Side-chain swaps in a minibinder against the methyltransferase RsmD

The target was the 16S rRNA (guanine(966)-N(2))-methyltransferase RsmD from Bacillota.

Target sequence: MRITAGQFRSRVVDAPRGEDTRPTSSIVREAMFNILATKLSGARVLDLFCGSGILTFEAISRGAKEAVMVDASREAVQVAKRNAASLKITDCCRIYQNDYLRALDVLKRNGKRFDIGFFDPPYKAGYYQKALDAAFDGVFEEDAICICEYSTQDGFPFTGSIWEVADDRKYGSRSIAIVRRKQ

Starting binder, a 68-residue minibinder: MTKAEKILKDFIKVIKKASKSKDKKKGYKKAEDYLMDQMLKETDDKILKIYLDLFEKFKKEVKKALKK

Modelled complex:
């Protein structure tokens, strides 16, 4: 995987075992960052199912200030930590192996607020719904945007009392939902 | 010593270090960051609850210390 713009443009990021490099993944990533362009400078990023960290590292490359990155997979966290060290950004990327709900509770109680979220859990109806409900309840800033990647075939039927899907864009077999607080 | 006693001892040590800082705001921020880091690493729900309860007391102490 390769960072496409910003201070780390052309740098290669390692992937956890079993992840494929997919052409649509780069296309989807460019689309995400086109949508986020005006929010990136100085942004605080929450990457709740971070994998290799590619989305966070792209965000920091393009001007985000700092990030908290979480994944339940030990291998994913180890890869993400190696990538952060290689890019020399370990002081602005905090990477944790933990459950997403436990991490969200800690962040809320610590008063940590975020401007941008990236959520790409394994597909299960409960993961998207629970993560978004918890994140918008005291973890996301009022004007925060959360980008949720999902399989186009699976759809994104989730909705919350305090958040909404503002836009939904298809890129072949992958899609993104743009999620924000209800107005 | 129990895990709860170790956590309490750690909290007291961190608060004392912050209270002795020349720059109190910076010292307490470093303490908050350290404690958050410990909580985000914790995977046992019962142990995490102990951290969270103590952290609430810590936040109140920081607020009092910085308003002087």

Nothing here was measured at the bench: all structures and outcomes are computed predictions.

The first mutant changed Met39 to Glu in the binder's second helix, where the methionine packed against the target's Val106. Introducing this swap was predicted to lower binding. Glu39 still touched Val106 and formed a salt bridge with the target's Arg109, which the binder's Phe55 now also reached. However, the binder lost the salt bridge from Asp33 to Arg94, the packing of Leu40 on Leu107 and the backbone hydrogen bond between Glu42 and Asn98. A charge beside a nonpolar patch probably cost more than the new ion pair returned. The starting sequence remained the working design, the best so far and the base for further swaps.

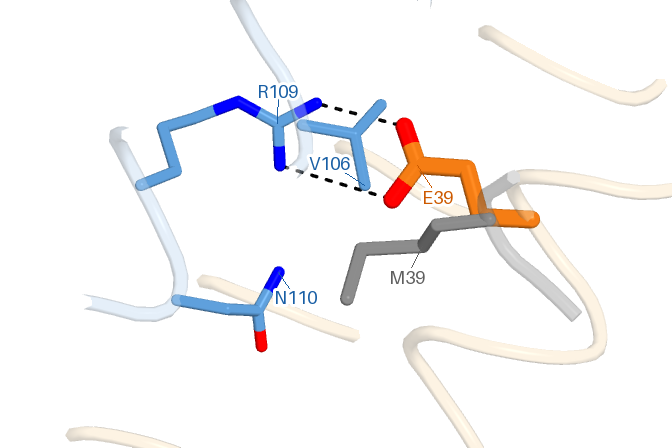
Met39 to Glu, with the old side chain in gray, the new one in orange and the target's Val106, Arg109 and Asn110 in blue. In every panel, a dashed line is a polar contact in that particular model; the text follows the consensus of the predictions, so the two can differ.

The next mutant combined Leu40 to Val with Thr43 to Asn. Leu40, in the second helix, lay against the target's Tyr96, Ala103, Val106 and Leu107 and made a backbone hydrogen bond with Asn98. Thr43, in the following loop, made one with the target's Arg102. The predicted effect of the pair was much weaker binding. No reliable bound arrangement emerged, so there were no new contacts to read. Shortening so well surrounded a leucine was a plausible cause, but this mutant alone could not separate the swaps.

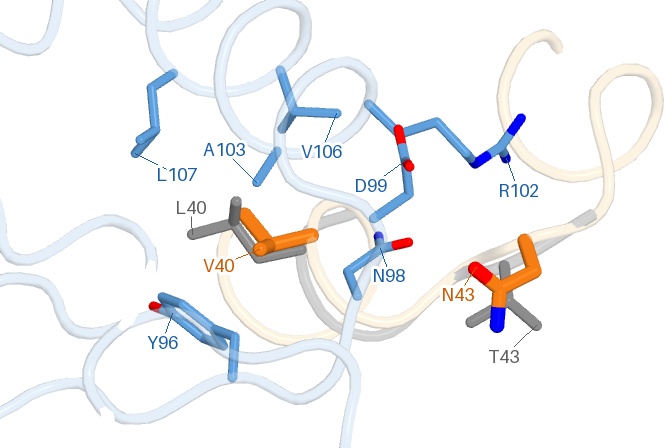
Leu40 to Val and Thr43 to Asn, with target residues including Tyr96, Asn98, Arg102 and Val106.

Glu56 to Leu altered a residue in the binder's third helix that only grazed the target's Arg109. Engineered into the working design, it loosened predicted binding. Leu56 found no lasting contact, and the binder's Lys59 lost its hydrogen bond to the Arg109 backbone. The glutamate may have offered a useful negative charge within reach of the arginine, even without a firm salt bridge.

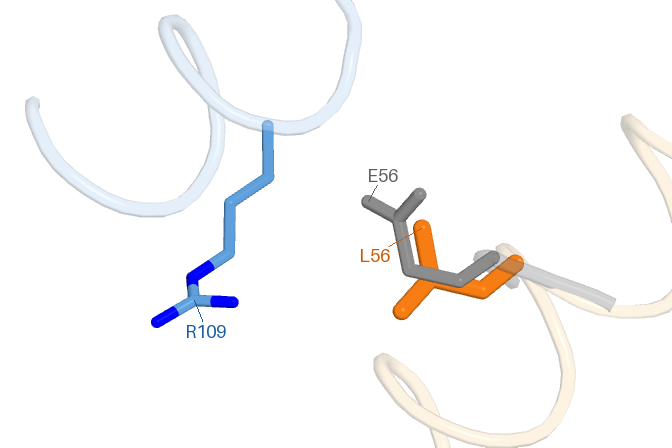
Glu56 to Leu, near the target's Arg109.

Leu40 to Tyr was then paired with Glu42 to Arg. The leucine occupied the nonpolar patch around the target's Val106, and the loop residue Glu42 shared a backbone hydrogen bond with the target's Asn98. In this mutant, the modelled association was far weaker than in the working design, and the binder could not be placed with confidence. Tyrosine may have been too bulky for the leucine's space, or the reversed charge may have suited this arginine-rich surface poorly.

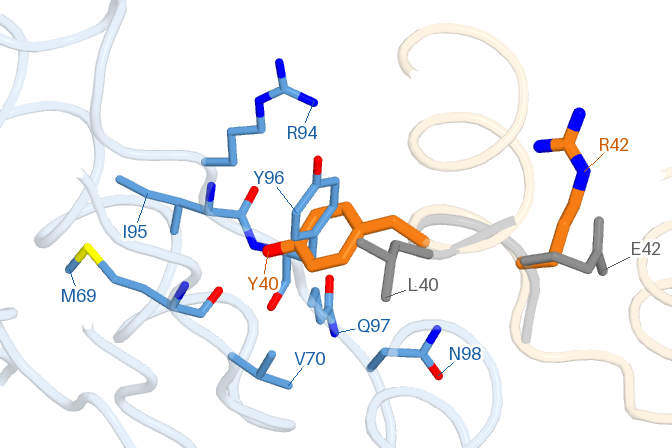
Leu40 to Tyr and Glu42 to Arg, overlaid on the earlier design's pose, with target residues including Arg94, Tyr96, Gln97 and Asn98.

Thr43 to Phe put an aromatic ring at the loop position that had a backbone hydrogen bond with the target's Arg102. The mutant was predicted to lose affinity. Phe43 packed against the target's Gln97, but the bond to Arg102 was gone. The ring may have shifted the loop, and resting on a polar glutamine apparently offered too little in exchange.

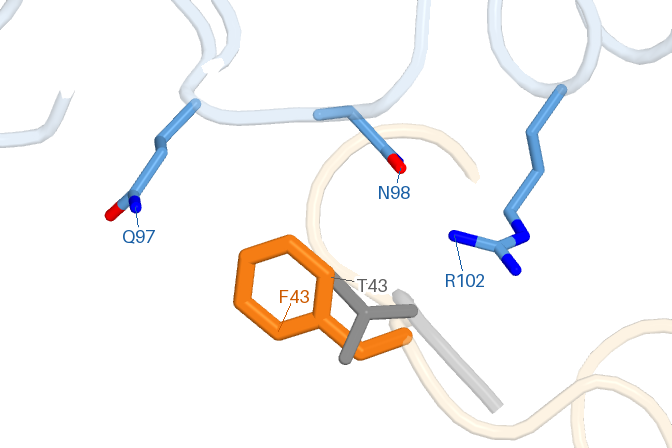
Thr43 to Phe, with the target's Gln97, Asn98 and Arg102.

Asp37 to Ser changed a second-helix residue that hydrogen-bonded to Tyr96, on a strand of the target. Introducing the serine lowered computed binding sharply. Ser37 still bonded to Tyr96, although the binder's Asp33 lost its salt bridge with Arg94. The contacts hardly explained so large a drop. A short, neutral hydroxyl may simply have been a poorer partner for tyrosine than a carboxylate.

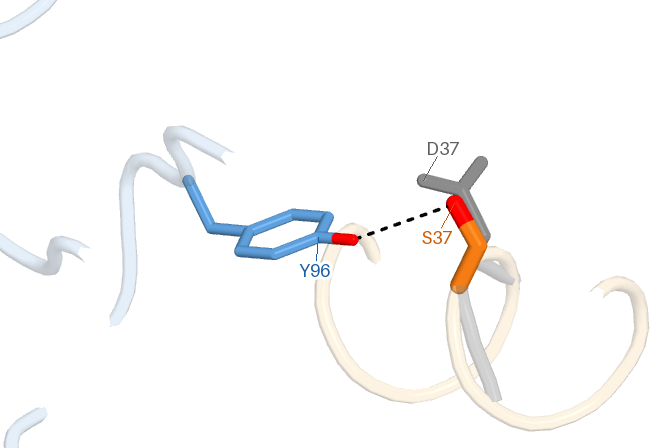
Asp37 to Ser, beside the target's Tyr96.

Two conservative swaps came together in Lys41 to Arg and Leu48 to Ile. Lys41, in the second helix, lay against the target's Tyr96, and Leu48, in the third, against Arg102 and Val106. Their expected effect was weaker binding. Arg41 stayed on Tyr96 but came close to the target's positively charged Lys81, while Ile48 kept Arg102 and lost Val106. The hydrogen bonds from the binder's Thr43 and Lys59 also disappeared. Either charge repulsion or the different branching of isoleucine could have been responsible.

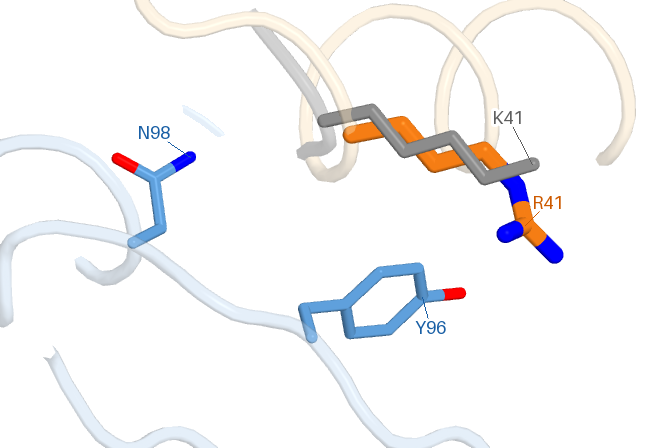
Lys41 to Arg, with the target's Tyr96 and Asn98.

Another mutant carried Asp33 to Arg and Glu56 to Asp. Asp33, in the second helix, formed the salt bridge with the target's Arg94, and Glu56 brushed Arg109. Built into the working design, the pair was expected to loosen binding. Arg33 lay against Arg94, positive beside positive, and the shorter Asp56 had no stable contact. The binder's Lys29 no longer sat near the like-charged Lys112 of the target, but any relief was insufficient. Turning an attraction into a repulsion was the likeliest cause, though the shorter reach at position 56 may have contributed.

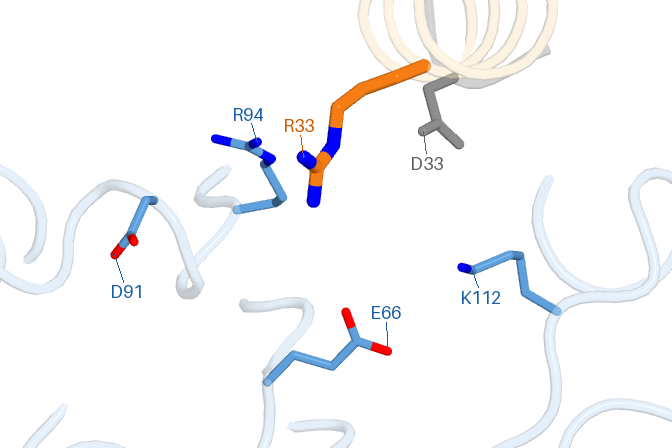
Asp33 to Arg, with the target's Glu66, Asp91, Arg94 and Lys112.

Asp37 to Asn kept the shape of the side chain bonded to the target's Tyr96 while removing its charge. In this mutant, the predicted interaction was weaker than in the working design, though the loss was smaller than with serine. Asn37 retained the hydrogen bond, while the binder's Thr43 lost its bond to Arg102. Together, the two substitutions suggested that both the size and the charge of aspartate mattered.

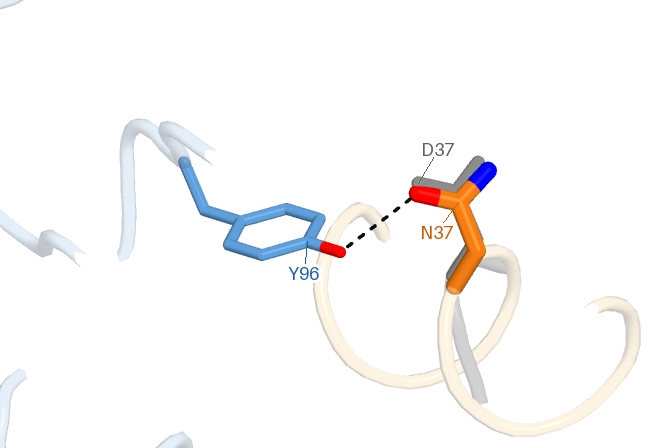
Asp37 to Asn, beside the target's Tyr96.

Asp45 to Trp and Phe55 to Asp both fell in the third helix. Asp45 formed a salt bridge with the target's Arg102, and Phe55 packed against Asn110. The mutant was computed to lose affinity. Each new side chain made only glancing contact with its predecessor's partner. The binder's Leu48 came off Val106, and Lys59 traded the Arg109 backbone for a hydrogen bond with Asn110. Giving up an ion pair and a packing contact at once probably explained the loss, in unknown shares.

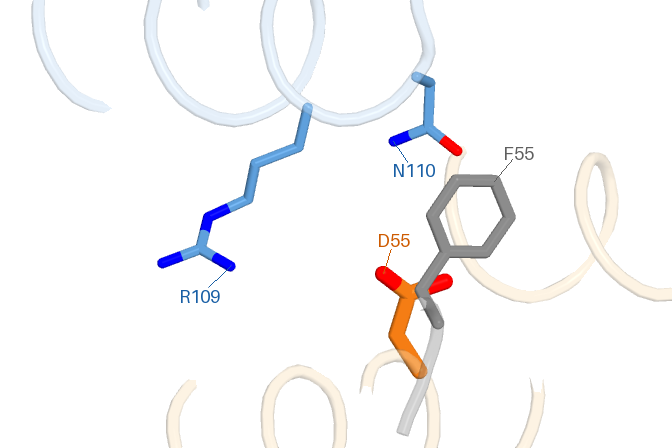
Phe55 to Asp, with the target's Arg109 and Asn110.

Leu40 to Val was next made alone, at the position nestled among the target's Tyr96, Ala103, Val106 and Leu107. Introducing it was predicted to lower binding greatly, again leaving no trustworthy bound structure. This swap was therefore enough to produce such a loss without any change at Thr43. Valine is shorter than leucine, branches closer to the backbone and is less comfortable in a helix, so nonpolar character alone was apparently not enough.

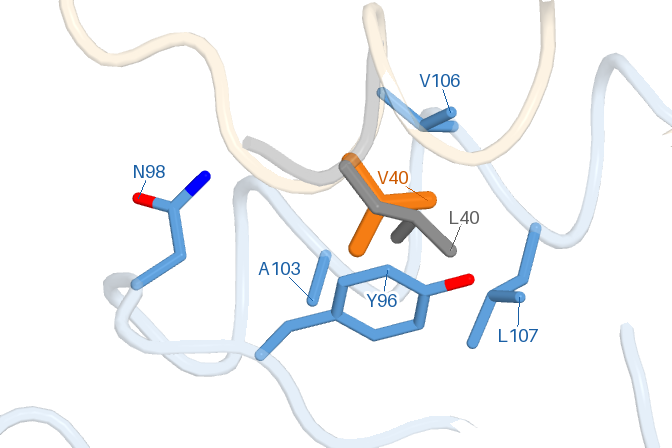
Leu40 to Val, with the target's Tyr96, Asn98, Ala103, Val106 and Leu107.

Lys41 to His replaced the flexible chain resting on the target's Tyr96 with a small ring. Predicted binding became neither clearly stronger nor weaker, and the working design kept its lysine. His41 also packed on Tyr96, suggesting that either side chain could cover the tyrosine. The salt bridge from the binder's Asp33 to Arg94 vanished without an evident penalty, a caution against blaming it for earlier losses.

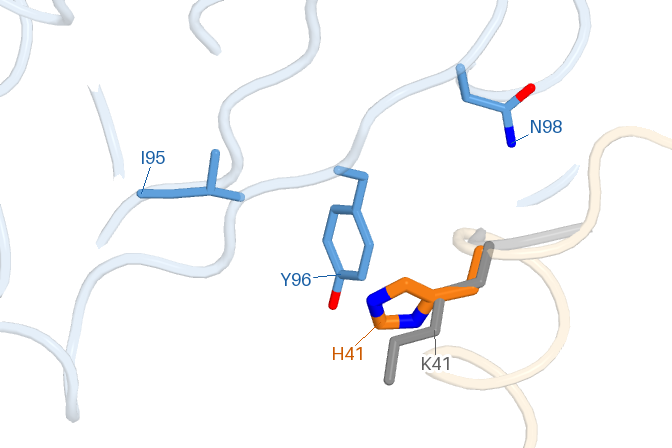
Lys41 to His, with the target's Ile95, Tyr96 and Asn98.

Leu52 to Phe enlarged a third-helix residue that packed against the target's Arg109. Engineered into the working design, it tightened predicted binding. Phe52 kept Arg109 and also reached Asp105 and Val106 on the same target helix. The broader, flat ring probably covered this surface more fully, outweighing the loss of the hydrogen bond from the binder's Lys59. This mutant became the working design.

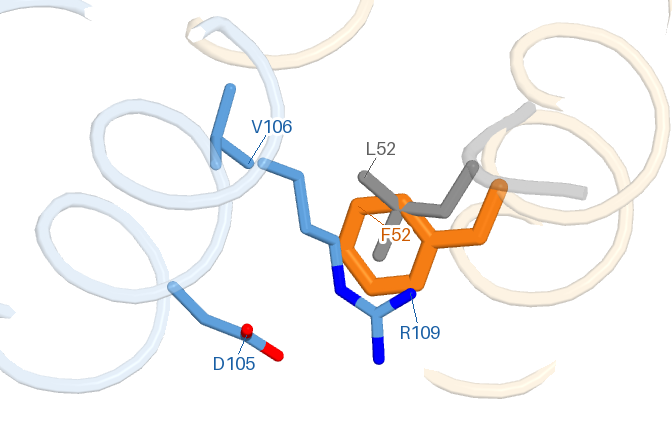
Leu52 to Phe, with the target's Asp105, Val106 and Arg109.

On that background, Glu42 to Gln was combined with Phe52 to Trp. Glu42 had its backbone bond with the target's Asn98, and Phe52 spanned Asp105, Val106 and Arg109. In this mutant, the modelled hold on the target was weaker than in the working design. Gln42 preserved the backbone bond, but Trp52 touched only Arg109. The larger ring may have fitted less well, although the charge removed at position 42 could also have mattered.

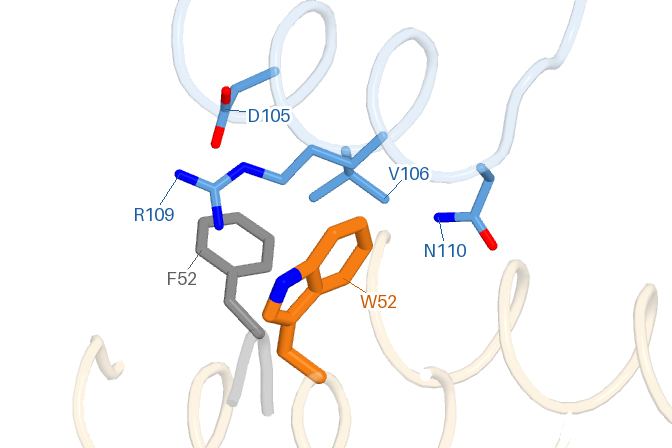
Phe52 to Trp, with the target's Asp105, Val106, Arg109 and Asn110.

Asp37 to Tyr placed a large aromatic residue where the aspartate bonded to the target's Tyr96. The mutant was predicted to lose a great deal of affinity. Yet Tyr37 packed on Arg94 and Tyr96 and hydrogen-bonded to Arg94, and the binder's Lys59 regained the Arg109 backbone. These added contacts did not account for the result. Like serine and asparagine, tyrosine lacked the carboxylate, which strengthened the inference that this position needed one.

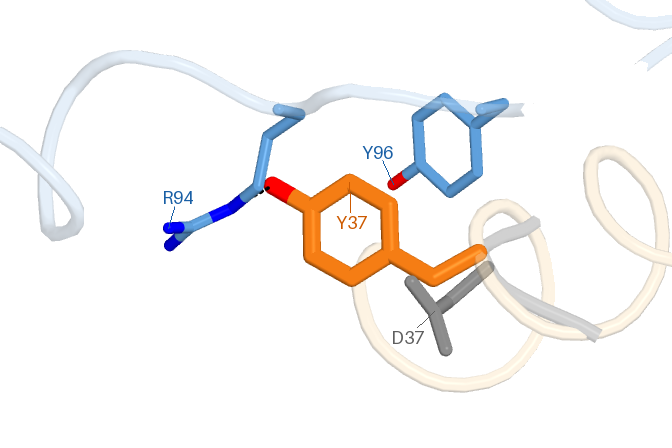
Asp37 to Tyr, with the target's Arg94 and Tyr96.

Glu32 to Asn came with Phe55 to Leu. Glu32, in the second helix, skimmed the target's Asn110, while Phe55 packed against it from the third. Introducing the pair raised computed binding. Asn32 still only skimmed Asn110, but Leu55 packed on both Arg109 and Asn110. The binder's Lys59 recovered its bond to the Arg109 backbone, and Phe52 let go of Asp105 and Val106. Leucine may have fitted better beside the ring at position 52, but neither swap was tried alone, so the credit belonged to the pair. Both were carried into the working design.

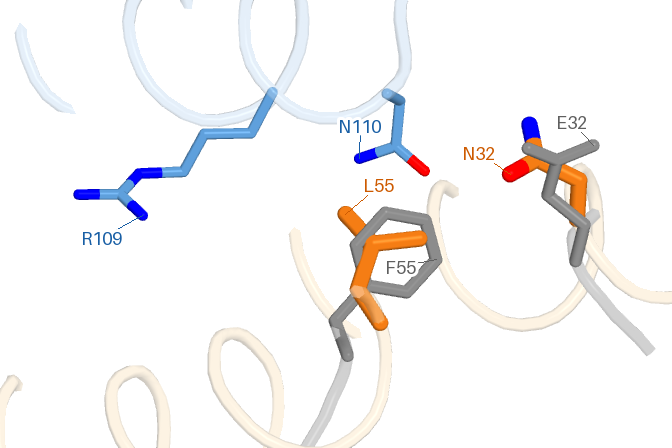
Phe55 to Leu and Glu32 to Asn, with the target's Arg109 and Asn110.

Leu35 to Phe and Asp53 to Lys changed residues in the second and third helices that had no consistent contact with the target. The mutant was expected to keep roughly the affinity of the working design, and it was not adopted. Phe35 brushed the target's Asn110, and Lys53 found no partner. The binder's Met36 gained packing on Arg94 and Leu107, while Leu48 lost Val106. These shifts may have cancelled, or both positions may have been too peripheral to matter much.

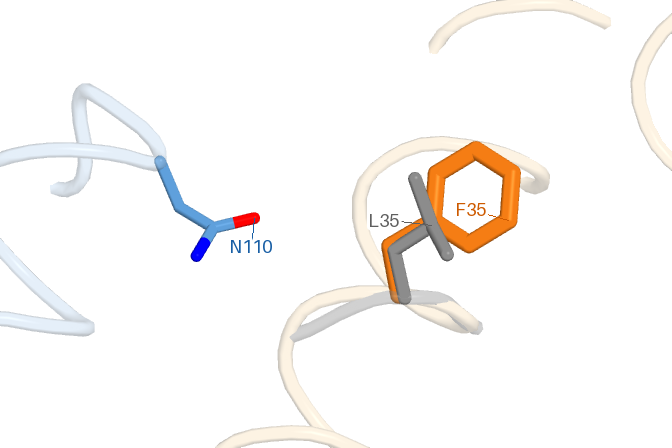
Leu35 to Phe, near the target's Asn110.

The best design overall carried Glu32 to Asn, Leu52 to Phe and Phe55 to Leu. It had a confidently modelled interface and was predicted to bind far better than the starting design.

Final sequence: MTKAEKILKDFIKVIKKASKSKDKKKGYKKANDYLMDQMLKETDDKILKIYFDLLEKFKKEVKKALKK

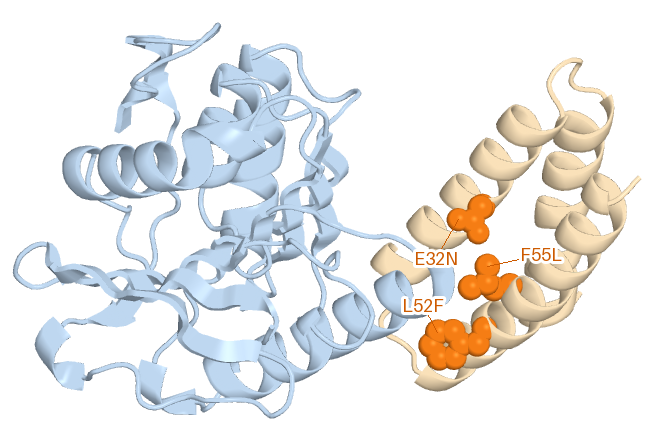
The whole final complex, with the target in pale blue, the binder in pale orange and the side chains that differ from the start as orange spheres.

For this target, the predictions favored a nonpolar center built on the binder's Leu40, set among the target's Tyr96, Ala103, Val106 and Leu107, with Met39 and Leu48 also covering Val106. Around it, they favored aspartate at binder position 37 to hydrogen-bond with Tyr96, and supported keeping Asp33 and Asp45 opposite Arg94 and Arg102, although those two were changed only in double mutants. The loop at Glu42 and Thr43 was best left alone, as was Glu56, while position 41 accepted lysine or histidine against Tyr96. The gains came near the target's Arg109 and Asn110, from phenylalanine at binder position 52 and from leucine at 55 together with asparagine at 32.

The predictions argued against resizing Leu40, putting a charge at position 39, replacing Asp37 or placing a bulky ring at position 43. Less certainly, they disfavored tryptophan at 52, aspartate at 55 and positive side chains close to the target's own arginines and lysines. An extra contact was no guarantee of better predicted binding when it displaced a residue whose shape and charge already suited the site.